# A minibinder on the helical face of a halobacterial output domain

The surface this binder covers is mostly helical, with exposed tyrosines, aliphatic side chains and a few acidic residues at its edges. It belongs to a halobacterial output domain-containing protein from Actinomycetota, and the 82-residue minibinder lies across it with two helices and a tail. All structures and binding effects here are computed estimates, untested by experiment.

Target sequence: MYELTWYLNADTPPVSHKLDDITTNALLDAAADLDLPHEWFTATFIYRLLYHVAYQLMTDDEAEVTMDVYGTVVVERV

Starting binder: SKEEKYKKAYDALKPLYVKNFDGLMKDLKKVKKELKEEGVDDKEEIRKIVKKLHDEQYKEAKKEARKKLKEIGLDDFMKPNN

Here is the predicted structure of the unmutated complex.
């Protein structure tokens, strides 16, 4: 079981989801909860975020991906 | 409007995101299991193998997304804004 948390910025409460598996829809659901603009969700941005999460989970059982103005996505085994 | 175009692009690409990333995660879990069975537990070697698979699938996923956007007249929407 995993917990996915998206820390957008200091002024926005983080969004958390508990998940059996990390999927595309899980990341997109967190983005929807933050009401993020569709402008962010270009193929390059989405694939970069998703592939970095996948890359880190292969070795560390957790992932932390920080993108300057897009905040931080943290995935932890719980 | 520009927002409407971004939403149209997102709606068209979302099925590709789902297919490609969920497929990648499935492939990576299989690779992790195979490496464990072979006795490969060096994190640096595992990262090297994962990076190769990641780069190949990312390259193909970008091509597919570009093709889809071109079909609907939105081929400028591949890169994030700063």
């Amino acid at each position: 079981m995993y917990e996915l948390t998206w820390y957008l910025n200091a002024d926005t409460p983080p969004v958390s989801h508990k998940l059996d598996d990390i999927t595309t829809n899980a990341l997109l659901d967190a983005a929807a909860d933050l009401d993020l603009p569709h402008e962010w969700f270009t193929a390059t941005f989405i694939y970069r975020l998703l592939y970095h999460v996948a890359y880190q989970l292969m070795t560390d059982d957790e992932a932390e991906v920080t993108m300057d103005v897009y905040g931080t996505v943290v995935v932890e085994r719980v | 409007s520009k927002e409407e175009k971004y939403k149209k692009a997102y709606d068209a690409l979302k099925p590709l995101y789902v297919k490609n990333f969920d497929g990648l995660m499935k492939d990576l879990k299989k690779v992790k299991k195979e490496l464990k069975e072979e006795g490969v537990d060096d994190k640096e070697e595992i990262r090297k193998i994962v990076k190769k698979l990641h780069d190949e699938q990312y390259k193909e996923a970008k091509k597919e997304a570009r093709k889809k956007l071109k079909e609907i007249g939105l081929d400028d929407f591949m890169k994030p804004n700063n």

Each design alters the current lead, the best binder so far, and is compared with it. Residues belong to the binder unless labelled as the target's.

## The tail and first helix

What is the net effect on binding of leucine in place of Phe77? Essentially none is predicted. This tail phenylalanine only grazes target Thr42, and leucine makes no lasting contact, so the ring probably contributes little. The starting binder remains the current lead.

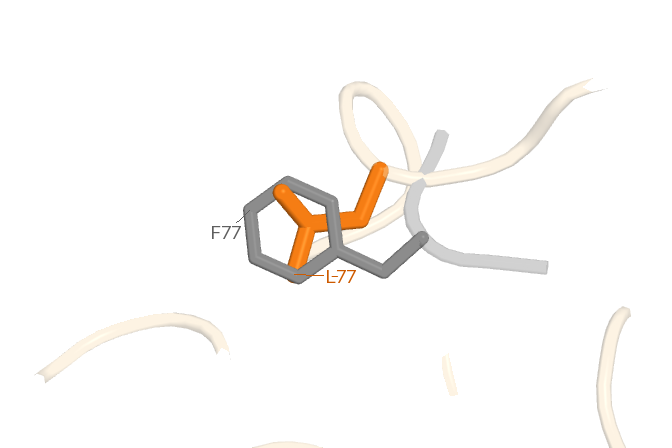
Leucine replacing Phe77, with the old binder overlaid on the new pose (old side chains are gray, new ones orange and target residues blue, though none is near enough here). Throughout, dashed lines are the polar contacts of just the one model drawn; the discussion ignores those that don't recur across predictions.

Does arginine in place of Lys14, with threonine in place of Tyr17, weaken or strengthen binding? It is predicted to weaken it. Lys14 rests on target Leu28, while Tyr17 lies against target Ala43, Ile46 and Tyr47 and hydrogen-bonds to the target backbone. Threonine's short reach is a plausible cause, but the variant has no reliable pose to confirm this.

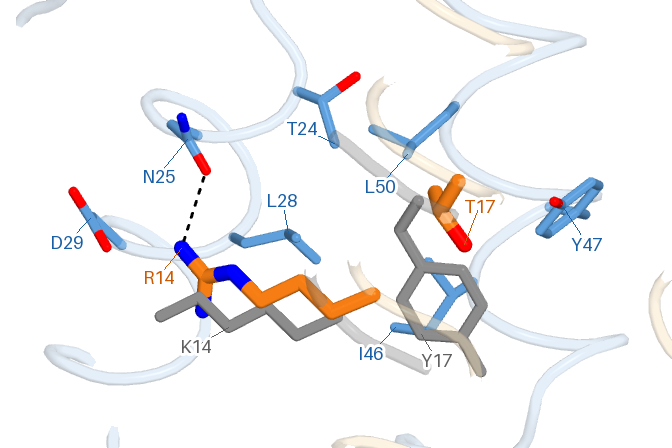
Arginine replacing Lys14 and threonine replacing Tyr17, near target Thr24, Leu28, Ile46 and Tyr47.

## The second helix

Is binding increased, decreased or unchanged by lysine in place of Arg47 and leucine in place of Val50? It is greatly increased in the prediction. Lysine keeps the salt bridge to target Asp60, gives up a hydrogen bond to target Thr59 and forms a backbone-mediated one with target Tyr55. Leucine stays against that tyrosine and exchanges target Met58 for Thr59. The pair may simply fit this edge better, and both enter the current lead.

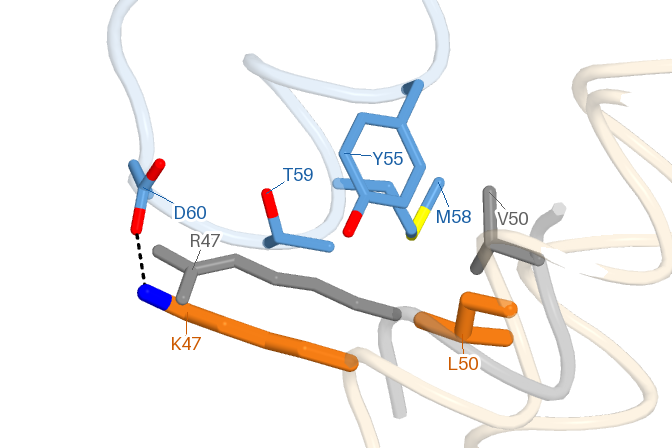
Lysine replacing Arg47 and leucine replacing Val50, beside target Tyr55, Thr59 and Asp60.

What net effect follows from serine in place of His54? A predicted gain. Serine keeps the hydrogen bond to the backbone of target Tyr51 and the contact with target Tyr55, though it no longer packs against Tyr51. Lys43 and Ile46 now reach target Thr59, suggesting that the helix settles differently. Ser54 is carried forward.

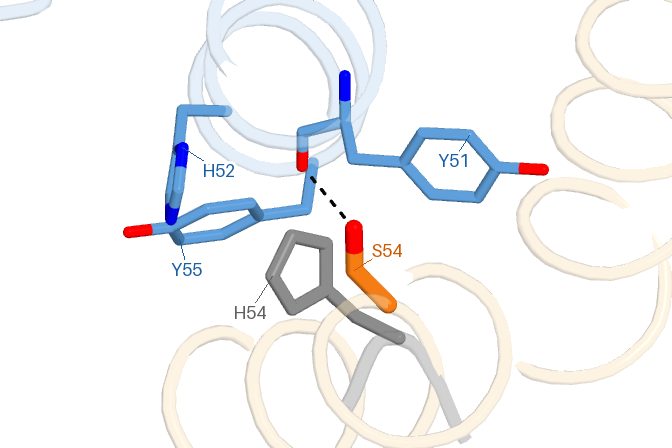
Serine replacing His54, beside target Tyr51 and Tyr55.

Does proline in place of Ala61 weaken or strengthen binding? The model says it weakens. Alanine touches target Tyr47 and Tyr51, proline only Tyr47, and Ser54 and Gln57 also lose contacts with target Tyr51. Proline lacks a backbone amide hydrogen and probably distorts the helix.

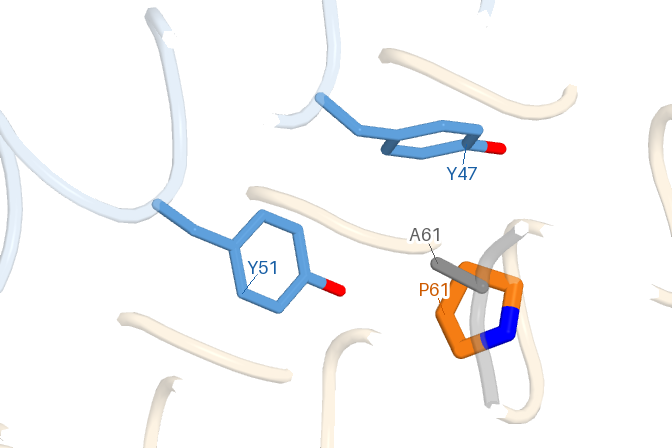
Proline replacing Ala61, near target Tyr47 and Tyr51.

Does binding rise, fall or hold with leucine in place of Lys47 and tryptophan in place of Lys51? It is predicted to fall sharply. Both lysines lie against target Tyr55, and Lys47 pairs with target Asp60. Leucine cannot form that salt bridge and tryptophan may crowd the tyrosine, but without a dependable pose the cause remains uncertain.

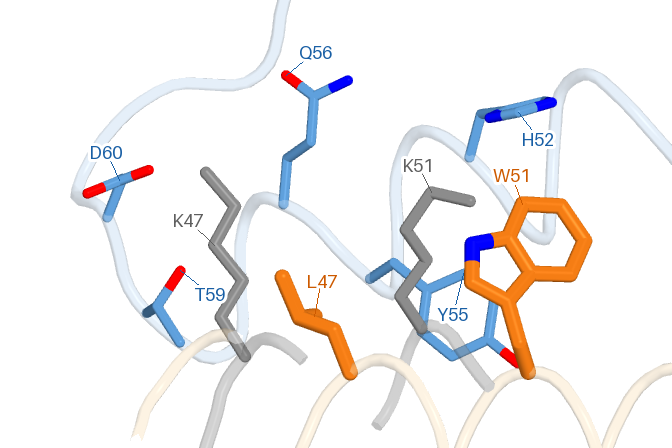
Leucine replacing Lys47 and tryptophan replacing Lys51, near target Tyr55, Thr59 and Asp60.

What is the net result of aspartate in place of Ser54 and histidine in place of Gln57? No appreciable change is predicted. Aspartate trades serine's hydrogen bond to target Tyr51 for packing against it, and histidine touches that tyrosine as glutamine does. That hydrogen bond seems dispensable, and the current lead stands.

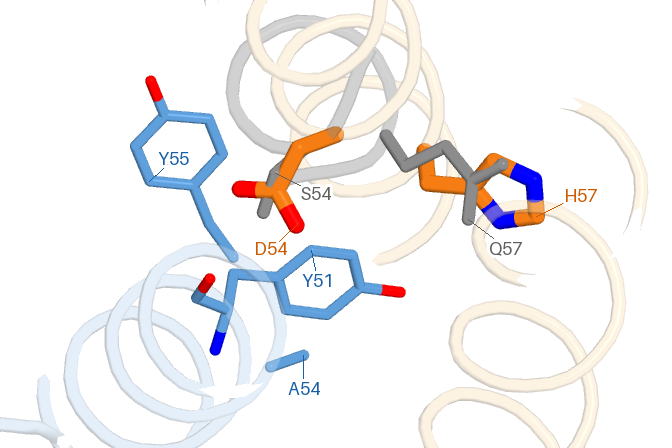
Aspartate replacing Ser54 and histidine replacing Gln57, beside target Tyr51 and Tyr55.

## Around the target's histidine and tyrosines

Is binding weaker or stronger with tyrosine in place of both Glu3 and Lys51? Weaker, by prediction. Glu3, early in the first helix, hydrogen-bonds to the side chain and backbone of target His38, whereas tyrosine merely leans on it. Position 51 touches target Tyr55 either way. The missing hydrogen bonds may matter, although neither substitution is isolated.

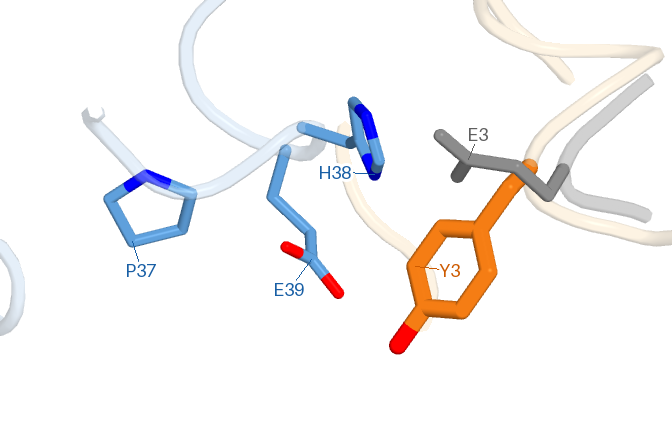
Tyrosine replacing Glu3, beside target Pro37, His38 and Glu39.

Is binding increased, decreased or unchanged by tyrosine in place of Phe21 and leucine in place of Ile46? It is about unchanged in the model. Tyrosine retains most of phenylalanine's patch, including target Leu27 and Leu50, losing target Ala54 but hydrogen-bonding to the backbone of target Ile22. Leucine meets target Thr59 as isoleucine does. These conservative substitutions appear tolerated, but are not kept.

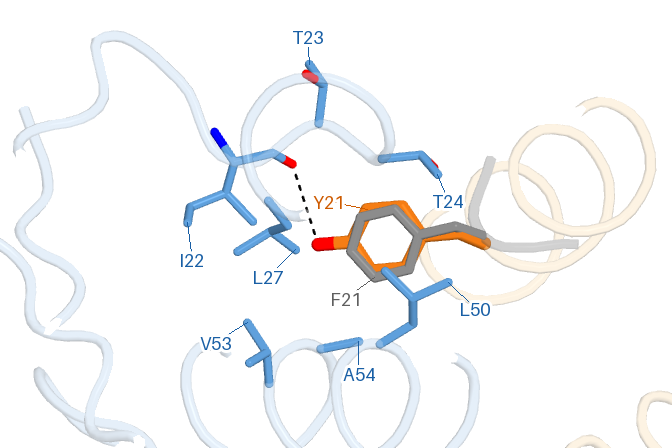
Tyrosine replacing Phe21, among target Ile22, Leu27, Leu50 and Ala54.

What is the net effect of phenylalanine in place of Asn20? A predicted loss. Asparagine hydrogen-bonds to target Tyr47 and touches target Tyr51, while phenylalanine only packs against Tyr47. Farther along the first helix, Glu3 lets go of target His38. In this setting, the ring apparently fails to repay the lost contacts.

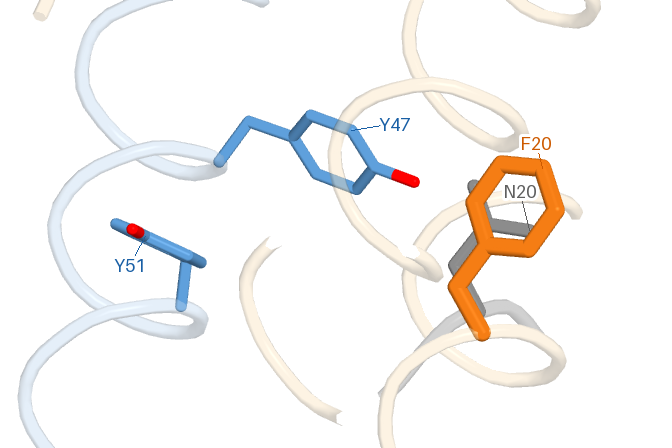
Phenylalanine replacing Asn20, beside target Tyr47 and Tyr51.

Does tryptophan in place of Leu28, with threonine in place of Lys47, weaken or strengthen binding? It is expected to weaken it greatly. Tryptophan keeps leucine's contacts with target Ala54, Tyr55 and Met58 and adds target Tyr51. Threonine, however, loses target Thr59 and the salt bridge to target Asp60. Both designs that remove this charge fare badly, implicating it without isolating it.

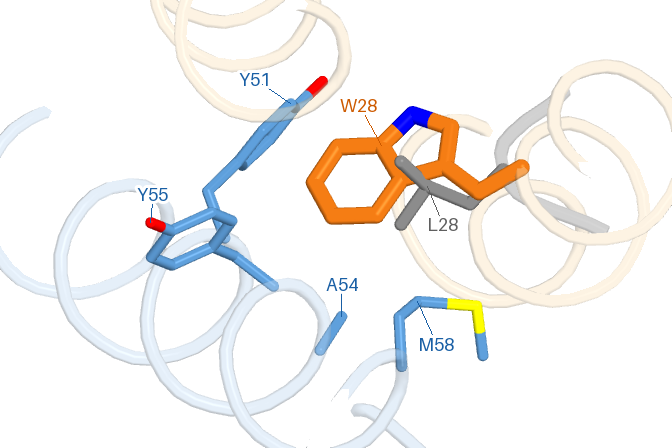
Tryptophan replacing Leu28, near target Tyr51, Ala54, Tyr55 and Met58.

Does binding rise, fall or hold with tyrosine in place of Leu16 and phenylalanine in place of Asn20? It is predicted to rise. Phe20 now packs against target Tyr47, Leu50 and Tyr51, and Phe21 extends to target Val53. Tyr16, like leucine, only brushes target Tyr47. Since Phe20 alone is unfavorable, Tyr16 may help position it, though the contacts do not show how. Both join the current lead.

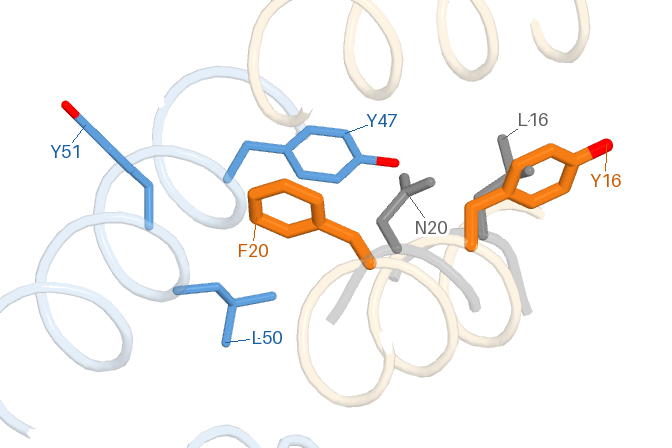
Tyrosine replacing Leu16 and phenylalanine replacing Asn20, near target Tyr47, Leu50 and Tyr51.

## The middle of the first helix

What net change comes with methionine in place of Tyr17 and tyrosine in place of Met25? A large predicted loss. Methionine keeps much of Tyr17's packing but loses target Ala43, including the hydrogen bond to its backbone. Tyr25 touches target Ala54 and Met58 as before. The missing hydroxyl at position 17 is a suspect, though added bulk at 25 could contribute.

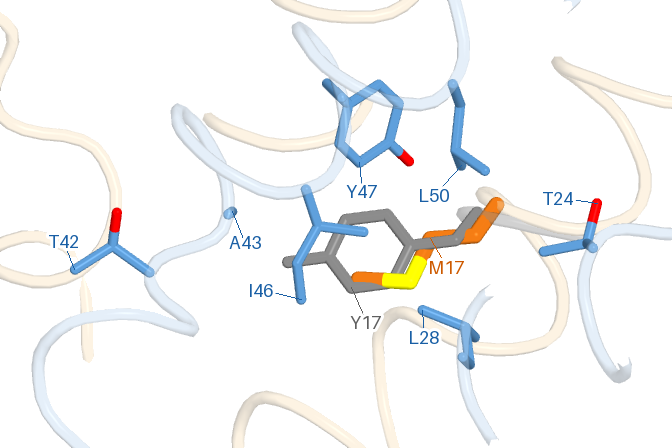
Methionine replacing Tyr17, among target Thr24, Ala43, Ile46 and Tyr47.

Is binding weakened or strengthened by arginine in place of Tyr16 and histidine in place of Tyr17? Weakened, according to the model. Position 16 remains marginal to the interface. Histidine still touches target Ile46 and Tyr47 but loses target Leu50 and Ala43, along with the hydrogen bond to the latter. The shorter ring probably cannot span the site, and any indirect help from Tyr16 may also be lost.

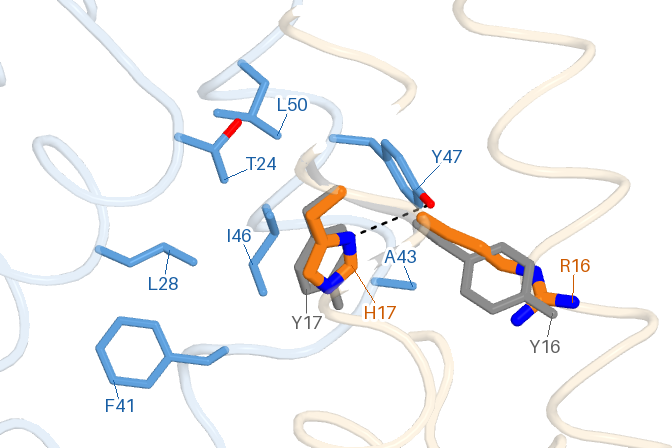
Arginine replacing Tyr16 and histidine replacing Tyr17, near target Ala43, Ile46, Tyr47 and Leu50.

Is binding increased, decreased or unchanged by glutamate in place of Phe21? It is greatly decreased in the prediction. Glutamate hydrogen-bonds to target Thr24 but abandons target Ile22, Leu27, Leu50, Val53 and Ala54. Polar bonds at the rim evidently cannot make up for leaving this hydrophobic patch unfilled.

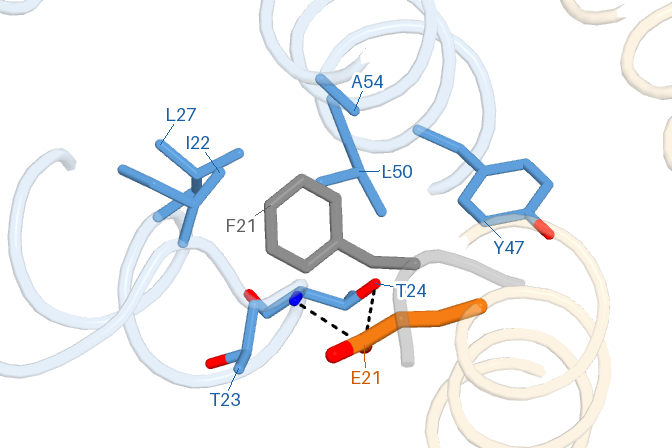
Glutamate replacing Phe21, near target Thr24, Leu27, Leu50 and Ala54.

What is the net effect of tryptophan in place of Phe21 and proline in place of Leu28? A steep predicted loss. No trustworthy pose emerges, so the new contacts are unknown. Tryptophan may overfill phenylalanine's patch, or proline may disrupt the helix where leucine meets target Ala54 and Met58.

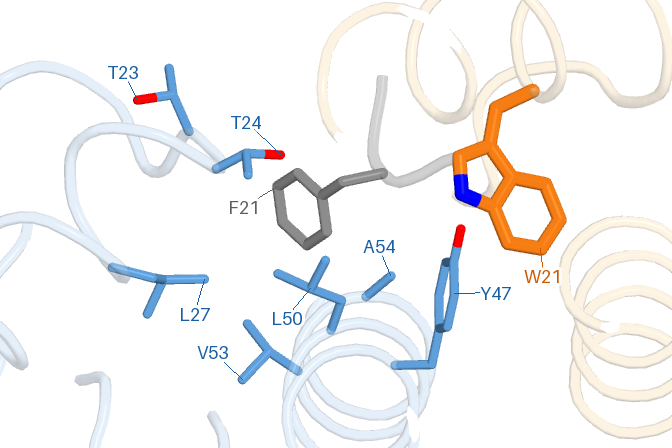
Tryptophan replacing Phe21, overlaid on the earlier pose near target Leu27, Leu50 and Val53.

Does isoleucine in place of Phe21 weaken or strengthen binding? It weakens predicted binding severely, and the model cannot place the binder with any certainty. Hydrophobicity alone seems insufficient: a short, branched side chain probably cannot cover the span from target Ile22 to Ala54 as a flat ring does.

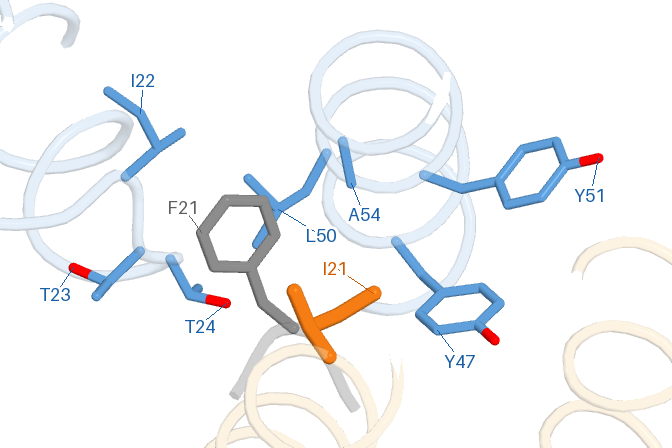
Isoleucine replacing Phe21, near target Ile22, Thr24, Leu50 and Ala54.

## The edges of the interface

Does binding rise, fall or hold with methionine in place of Lys29 and tyrosine in place of Leu50? It is expected to fall steeply. Position 29 still touches target Met58, and tyrosine adds target Met58 and Thr59 to leucine's contact with target Tyr55. Yet Phe20 loses target Leu50 and Phe21 loses target Val53, so the larger ring may push the binder out of register.

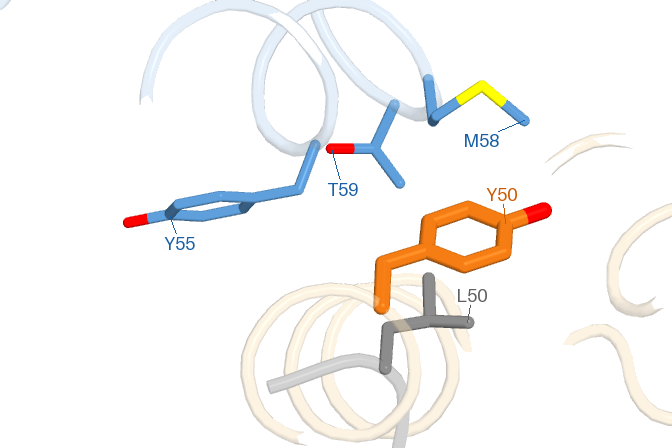
Tyrosine replacing Leu50, beside target Tyr55, Met58 and Thr59.

What net effect follows from asparagine in place of Lys29 and alanine in place of Pro80? A large loss is predicted. Asparagine keeps the contact with target Met58. Alanine gains a backbone hydrogen bond with target Thr44 but forfeits proline's packing against target Glu39, Thr42 and Phe45, and Met78 loses its backbone pairing with target Ala43. A loosened tail is plausible, although both designs replacing Lys29 fare badly.

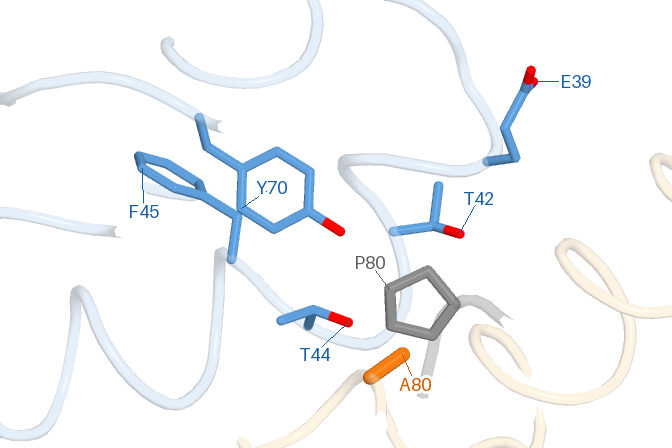
Alanine replacing Pro80, near target Glu39, Thr42, Thr44 and Phe45.

## What this surface favors

The best design carries Tyr16, Phe20, Lys47, Leu50 and Ser54. It is predicted to bind far better than the starting binder, with a confidently modelled interface.

Final binder: SKEEKYKKAYDALKPYYVKFFDGLMKDLKKVKKELKEEGVDDKEEIKKILKKLSDEQYKEAKKEARKKLKEIGLDDFMKPNN

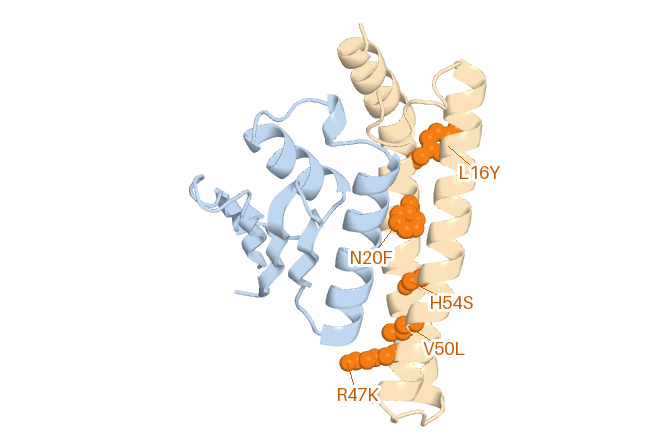
The final complex, with the target pale blue, the binder pale orange and changed side chains as orange spheres.

The predictions favor an aromatic core on the first helix. Position 21 suits phenylalanine or tyrosine over target Leu27 and Leu50. Position 17 suits tyrosine, which can both pack and hydrogen-bond to the backbone of target Ala43. Phe20 helps against the target's tyrosines when accompanied by Tyr16.

On the second helix, they favor lysine at 47 facing target Asp60, together with leucine at 50 against target Tyr55, and a small polar residue at 54. Less directly, they support keeping Glu3 beside target His38, Lys29 beside target Met58 and Pro80 in the tail.

They disfavor proline within the contacting helices, charged or short branched residues at 21, and designs that replace Tyr17 or remove the charge at 47. Designs with larger rings at 25, 28, 50 or 51 also lose predicted affinity, though always alongside another substitution, so extra contact is no guarantee of a better fit.